# Nanobody substitutions against a WYL domain-containing protein

Our target is a WYL domain-containing protein from Thalassobacillus: MNGVLHRAQDSGKKLEMIYVSCDNQITHRIVKVLQVNEEEILAFCYKRRQVRRFKKNNILSVGSIRKQIGA

Our starting nanobody, numbered sequentially like the target, is: QVQLQESGGGLVAAGGSLRLSCAASGNVSSIIVDGWYRQAPGKERELVASIVSEDLINYADSVKGRFTISRDNAKNTVYLAMASLKPEDTAVYYCAALTAAAVPDDYSDGERYDYWGQGTQVTVSS

In silico complex, binder last:
Amino acid sequence: MNGVLHRAQDSGKKLEMIYVSCDNQITHRIVKVLQVNEEEILAFCYKRRQVRRFKKNNILSVGSIRKQIGA
Amino acid sequence: QVQLQESGGGLVAAGGSLRLSCAASGNVSSIIVDGWYRQAPGKERELVASIVSEDLINYADSVKGRFTISRDNAKNTVYLAMASLKPEDTAVYYCAALTAAAVPDDYSDGERYDYWGQGTQVTVSS
Repeated sequence: MNGVLHRAQDSGKKLEMIYVSCDNQITHRIVKVLQVNEEEILAFCYKRRQVRRFKKNNILSVGSIRKQIGA
Repeated sequence: QVQLQESGGGLVAAGGSLRLSCAASGNVSSIIVDGWYRQAPGKERELVASIVSEDLINYADSVKGRFTISRDNAKNTVYLAMASLKPEDTAVYYCAALTAAAVPDDYSDGERYDYWGQGTQVTVSS
């Protein structure tokens, strides 16, 4: 996971992220990673259109955005 | 700490142009988001434009196509170029910065900036 986060920070590409909110709701996010810290990330959240702090312990998965269907 | 200083406001005729500047000093490397807000008399403060990176720029619908936000990192200065000005654009314009330390947890509501300039008056005469 940290490798994906650092590569996304370096490339500026969007990520898909499954994130557990403080009320234990599983949410799907599209983010642009701005800063990767030891226990958290700062990322632009496209749903909120704002920069937010996400705890790494609450990130269930991350993945690059790409079409699964095609060539 | 970050200090913000606006300049470039004034009186301008409708249809005219102005460029506002916001010079940042102090711990400028901690700034994640720069923004311009405005407040007209009797109205709530509203977002005009914000810049996170070269490709993450937001504009209020009322200013799209007329206003341009930009940043000069060598000067630690954010600009708001305003064209085709209308009397409705009359307001006090504030620059704002959100630093990394003040970025809210995802649960929080609303947009929050932790540093603000004192504001510069823009008056557009009809």

The structures and binding effects here are all computed rather than measured, and they may be mistaken.

## L56Y

We begin in CDR2, where the binder's L56 rests against target residues K32, F44 and Y46. The L56Y variant, modelled in complex with the target, is seemingly a weaker binder. Tyrosine keeps those neighbours and adds a hydrogen bond to Y46, so the local contacts don't explain the loss. We keep leucine.

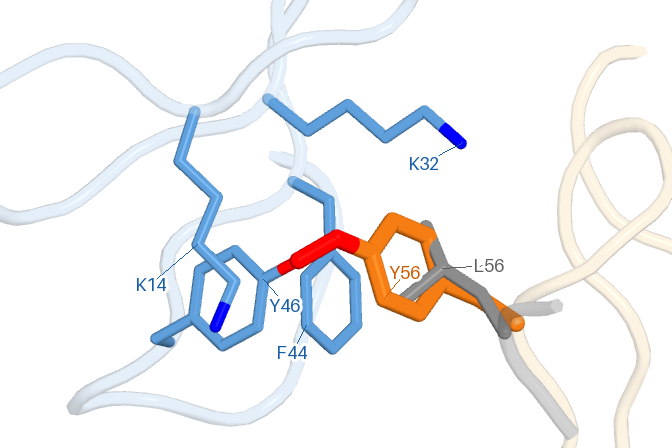
L56Y beside target K32, F44 and Y46, with the old side chain gray, the new one orange and target residues blue. Only one of the repeated predictions is pictured each time, with dashes for its possible hydrogen bonds; only those that persist from model to model count as bonds in the text.

## Y107N

Over in CDR3, the binder's Y107 lies against target C22. Y107N is predicted to make binding about the same. Asparagine still reaches C22, which suggests that this contact doesn't need an aromatic ring. The starting design remains the running best.

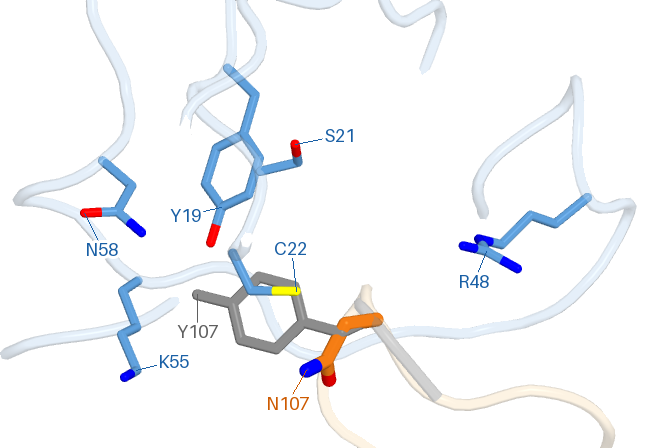
Y107N with target Y19, S21, C22 and R48.

## E111A

Further along CDR3, the binder's E111 leans on target Q50. With E111A, the binder likely ranks alongside the running best in affinity. Alanine hardly reaches Q50, while binder D109 gains a salt bridge to target R48. Either glutamate contributes little or shifts elsewhere compensate, and we leave E111 in place.

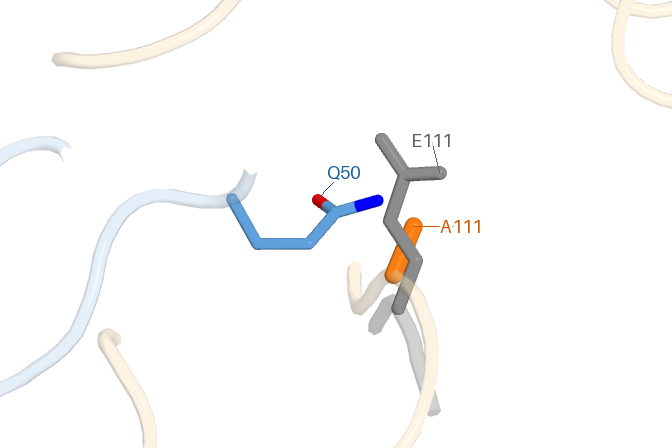
E111A beside target Q50.

## S108D

The binder's S108, also in CDR3, hydrogen-bonds through its backbone to target R52. Introducing S108D is expected to leave binding essentially intact. Aspartate makes the same backbone bond, and its charge finds no new partner, which probably explains the tie. Serine stays.

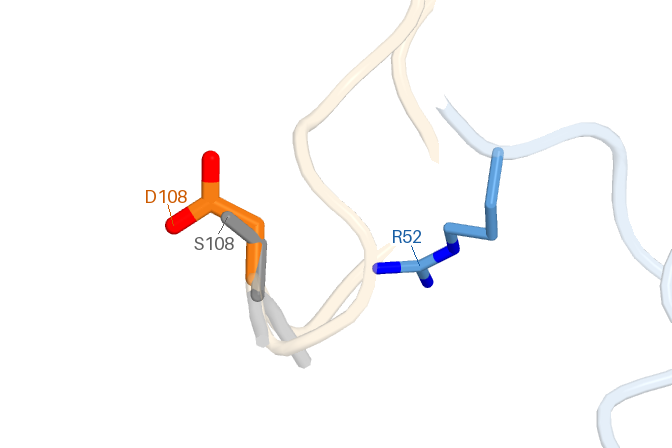
S108D beside target R52.

## D105V

The backbone of binder D105 in CDR3 also bonds to target R52. The model suggests that D105V leaves affinity lower than before. Valine preserves that bond and adds contact with target R53. But it removes a negative charge beside these arginines, and that may cost more than the packing returns. We keep aspartate.

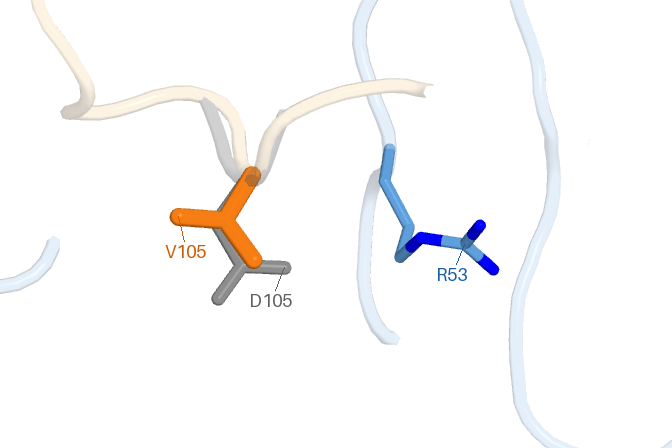
D105V beside target R53.

## A101N

The binder's A101 in CDR3 makes a backbone hydrogen bond to target R53. Modelled with the target, the A101N variant seems about as strong a binder as the running best. Asparagine only grazes R53, but binder D105 now forms a salt bridge with that arginine, perhaps offsetting the lost bond. We stay with alanine.

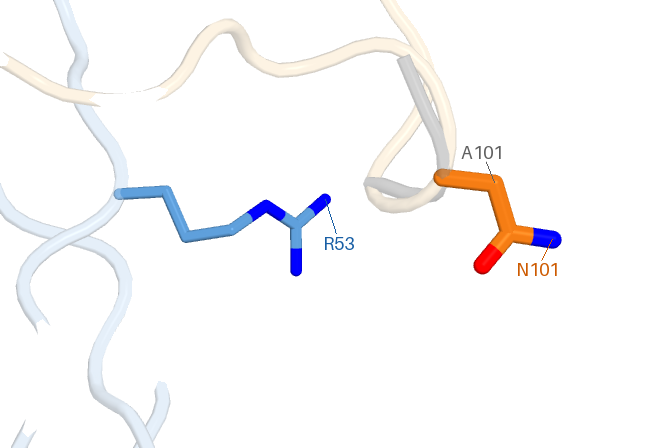
A101N beside target R53.

## P104N

The binder's P104 in CDR3 sits against target R52 and pairs backbone to backbone with R53. P104N makes predicted binding far weaker. The backbone pairing survives, but the contact with R52 goes. Proline also restricts backbone motion, so it may hold this loop in a shape that suits the target's strand. We retain it.

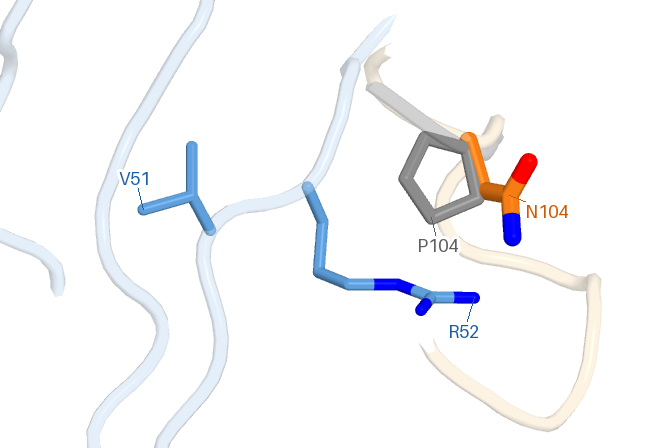
P104N with target V51 and R52.

## D106I

The binder's D106 in CDR3 forms salt bridges with target R29 and R48, touches F54, and makes backbone hydrogen bonds to R48, R52 and R53. With D106I, the binder likely ranks above the running best in affinity.

Isoleucine gives up the salt bridges and the bond to R52, but nestles among target Y19, R29, C45, R52 and F54. Binder I32 also gains contact with target L42. So why might losing salt bridges help? Aspartate is costly to strip of water, and this site, lined by aromatic rings, a cysteine and arginine stems, may suit a hydrocarbon better. We carry D106I forward.

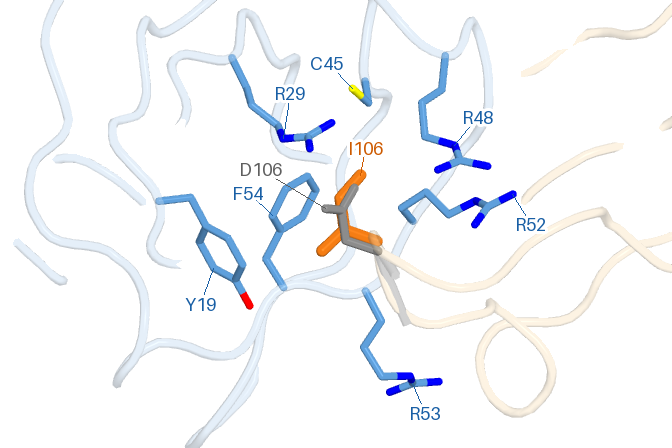
D106I among target Y19, R29, C45, R48, R52, R53 and F54.

## S53T

Back in CDR2, the binder's S53 just brushes target K32. Introducing S53T should, by prediction, leave binding about unchanged. Threonine skims both K32 and L34 on the target, so its extra methyl group seems too peripheral to matter. The D106I design remains the running best.

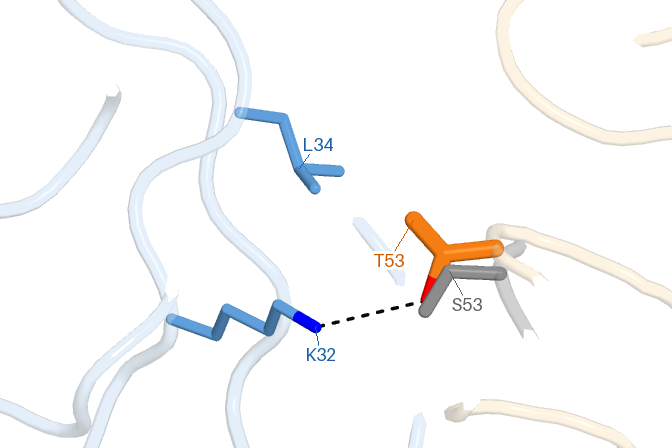
S53T near target K32 and L34.

## P104E

We return to the binder's P104, which still lies on target R52 and pairs with the backbone of R53. The model suggests that P104E lowers affinity. Like asparagine, glutamate keeps the pairing and loses the R52 contact, and binder I32 slips off target L42. No salt bridge appears. Both replacements point toward a role for the proline ring, which we keep.

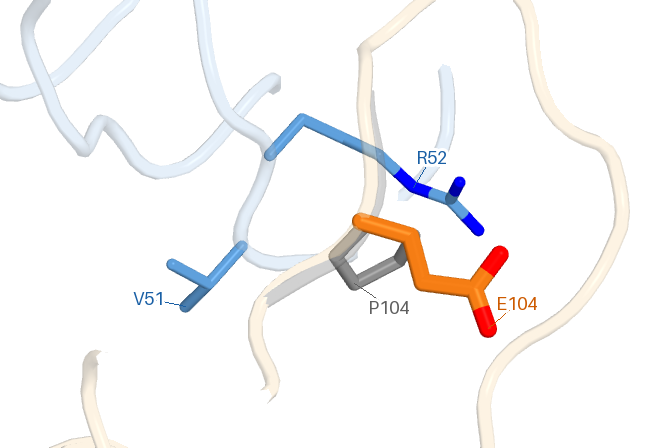
P104E with target V51 and R52.

## S108W

In the running best, the backbone of binder S108 bonds to target R48 and R52. In its modelled complex, the S108W variant looks like a much weaker binder. Its backbone now bonds to target Q50 instead, and the disturbance reaches CDR2, where binder V52 loses target V51 and binder N58 loses its bond to the backbone of target R49. Since aspartate was tolerated here, the likely problem is bulk that displaces the binder. We keep serine.

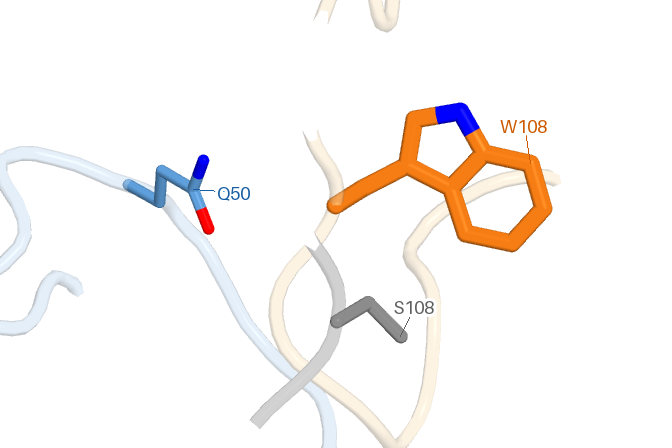
S108W beside target Q50, with the old binder laid onto the new pose.

## Y107D

With isoleucine as its neighbour, the binder's Y107 now lies against target Y19 and S21 and hydrogen-bonds to the S21 backbone. Y107D makes binding stronger in the prediction. Aspartate sits against S21 and C22 and bonds to the C22 backbone.

A short hydrogen-bond acceptor may suit the start of this target loop, and negative charge may help near the target's arginines. Asparagine only tied, but that was before D106I, so we can't separate charge from context. Y107D joins the running best.

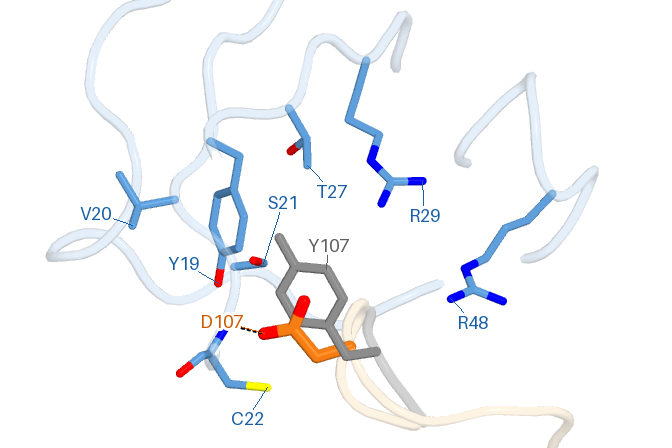
Y107D with target Y19, S21, C22, R29 and R48.

## I32S

In CDR1, the binder's I32 presses against target L42 and V51. With I32S, the binder likely falls below the running best in affinity. Serine scarcely reaches L42 and loses V51. A small polar side chain probably leaves this hydrophobic patch poorly covered, so isoleucine stays.

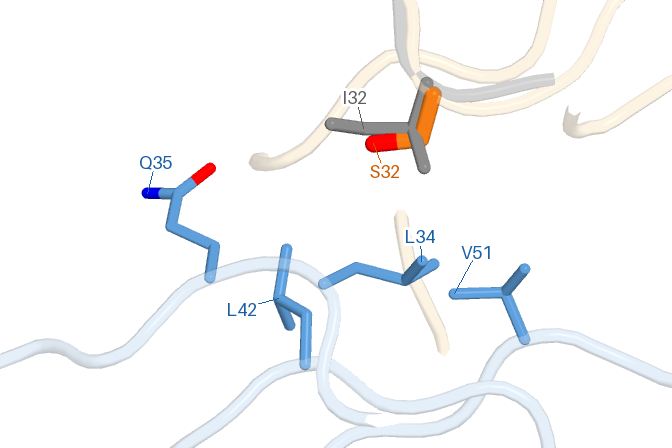
I32S with target L34, Q35, L42 and V51.

## E111D

By now, the binder's E111 has no consistent contact with the target. Introducing E111D is predicted to leave binding much as it is. The shorter acid hydrogen-bonds to target Q50, but an exposed bond like this may gain little over bonding to water. The running best is unchanged.

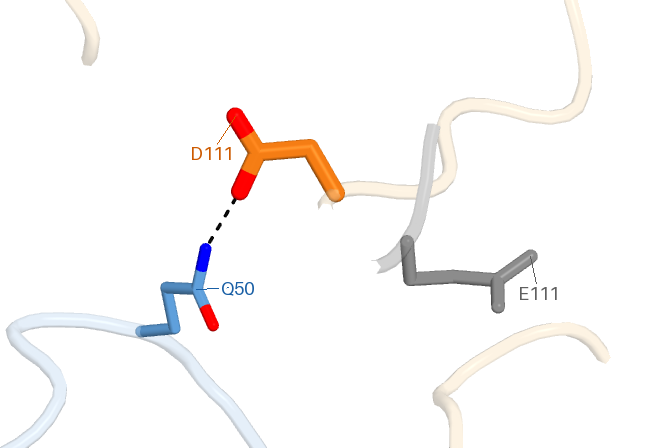
E111D beside target Q50.

## E111Y

We start again from binder E111, with no lasting target contact, and try an aromatic ring. The model suggests that E111Y leaves affinity higher than before. Tyrosine lies against target Q50 and R52 and hydrogen-bonds to the backbone of V51, although binder S108 loses its bond to target R48. Alanine and aspartate both tied here, so the gain plausibly comes from the ring's reach and surface rather than from removing glutamate. We carry E111Y forward.

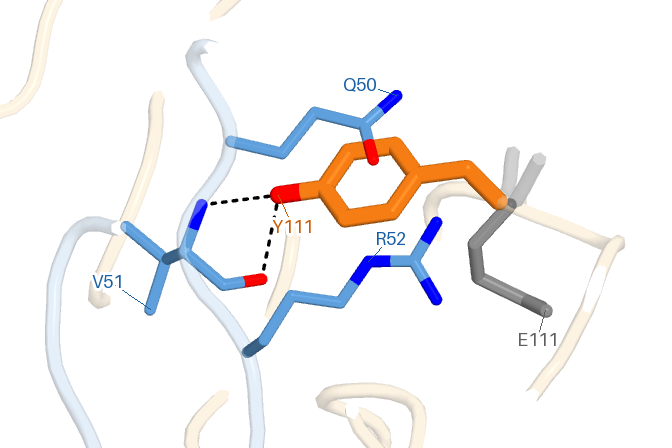
E111Y with target Q50, V51 and R52.

## V103D

The binder's V103 in CDR3 is tucked among target L42, V51, R52 and R53, with a backbone hydrogen bond to R53. The V103D variant is seemingly a far weaker binder when modelled with the target. It yields no reliable bound structure, so we can't describe new contacts. Burying a charge against leucine and valine is the likely difficulty, despite the nearby arginines. We keep valine.

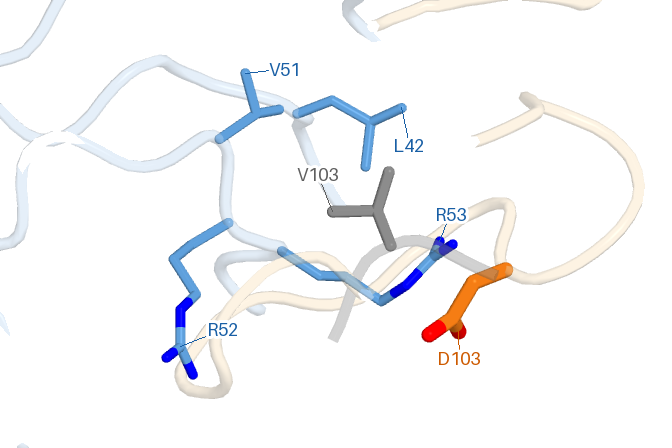
V103D with target L42, V51, R52 and R53, the variant laid onto the earlier design's pose.

## What this target wants from a binder

The best design overall carries D106I, Y107D and E111Y. It is predicted to bind far better than the start, and its interface is modelled with confidence.

Here is its sequence: QVQLQESGGGLVAAGGSLRLSCAASGNVSSIIVDGWYRQAPGKERELVASIVSEDLINYADSVKGRFTISRDNAKNTVYLAMASLKPEDTAVYYCAALTAAAVPDIDSDGYRYDYWGQGTQVTVSS

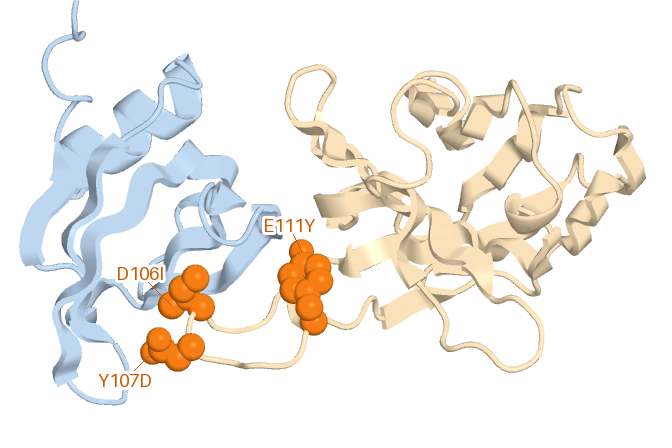
The whole final complex, with the target pale blue, the binder pale orange and side chains that differ from the start as orange spheres.

The predictions favor a CDR3 that grips the target's strand around R52 and R53 through backbone hydrogen bonds, with proline at binder position 104. Around that grip, they favor hydrophobic side chains: binder I32 and V103 on target L42 and V51, and binder I106 among target Y19, C45 and F54. At the edges, they favor aspartate at binder 107, by the target's C22 backbone, and tyrosine at binder 111, across target Q50 and R52.

CDR2 supplies the other flank, where binder L56, preferred over tyrosine, meets target K32, F44 and Y46. Binder V33, V52, D55 and N58 also touch the target, but we haven't tested them.

The predictions argue against making binder 32 small and polar, charging 103, replacing the proline at 104, trading the acid at 105 for valine, or crowding 108 with a bulky ring. Although this face of the target is rich in arginine, they favor acids only at selected positions, and hydrocarbon where a side chain is enclosed.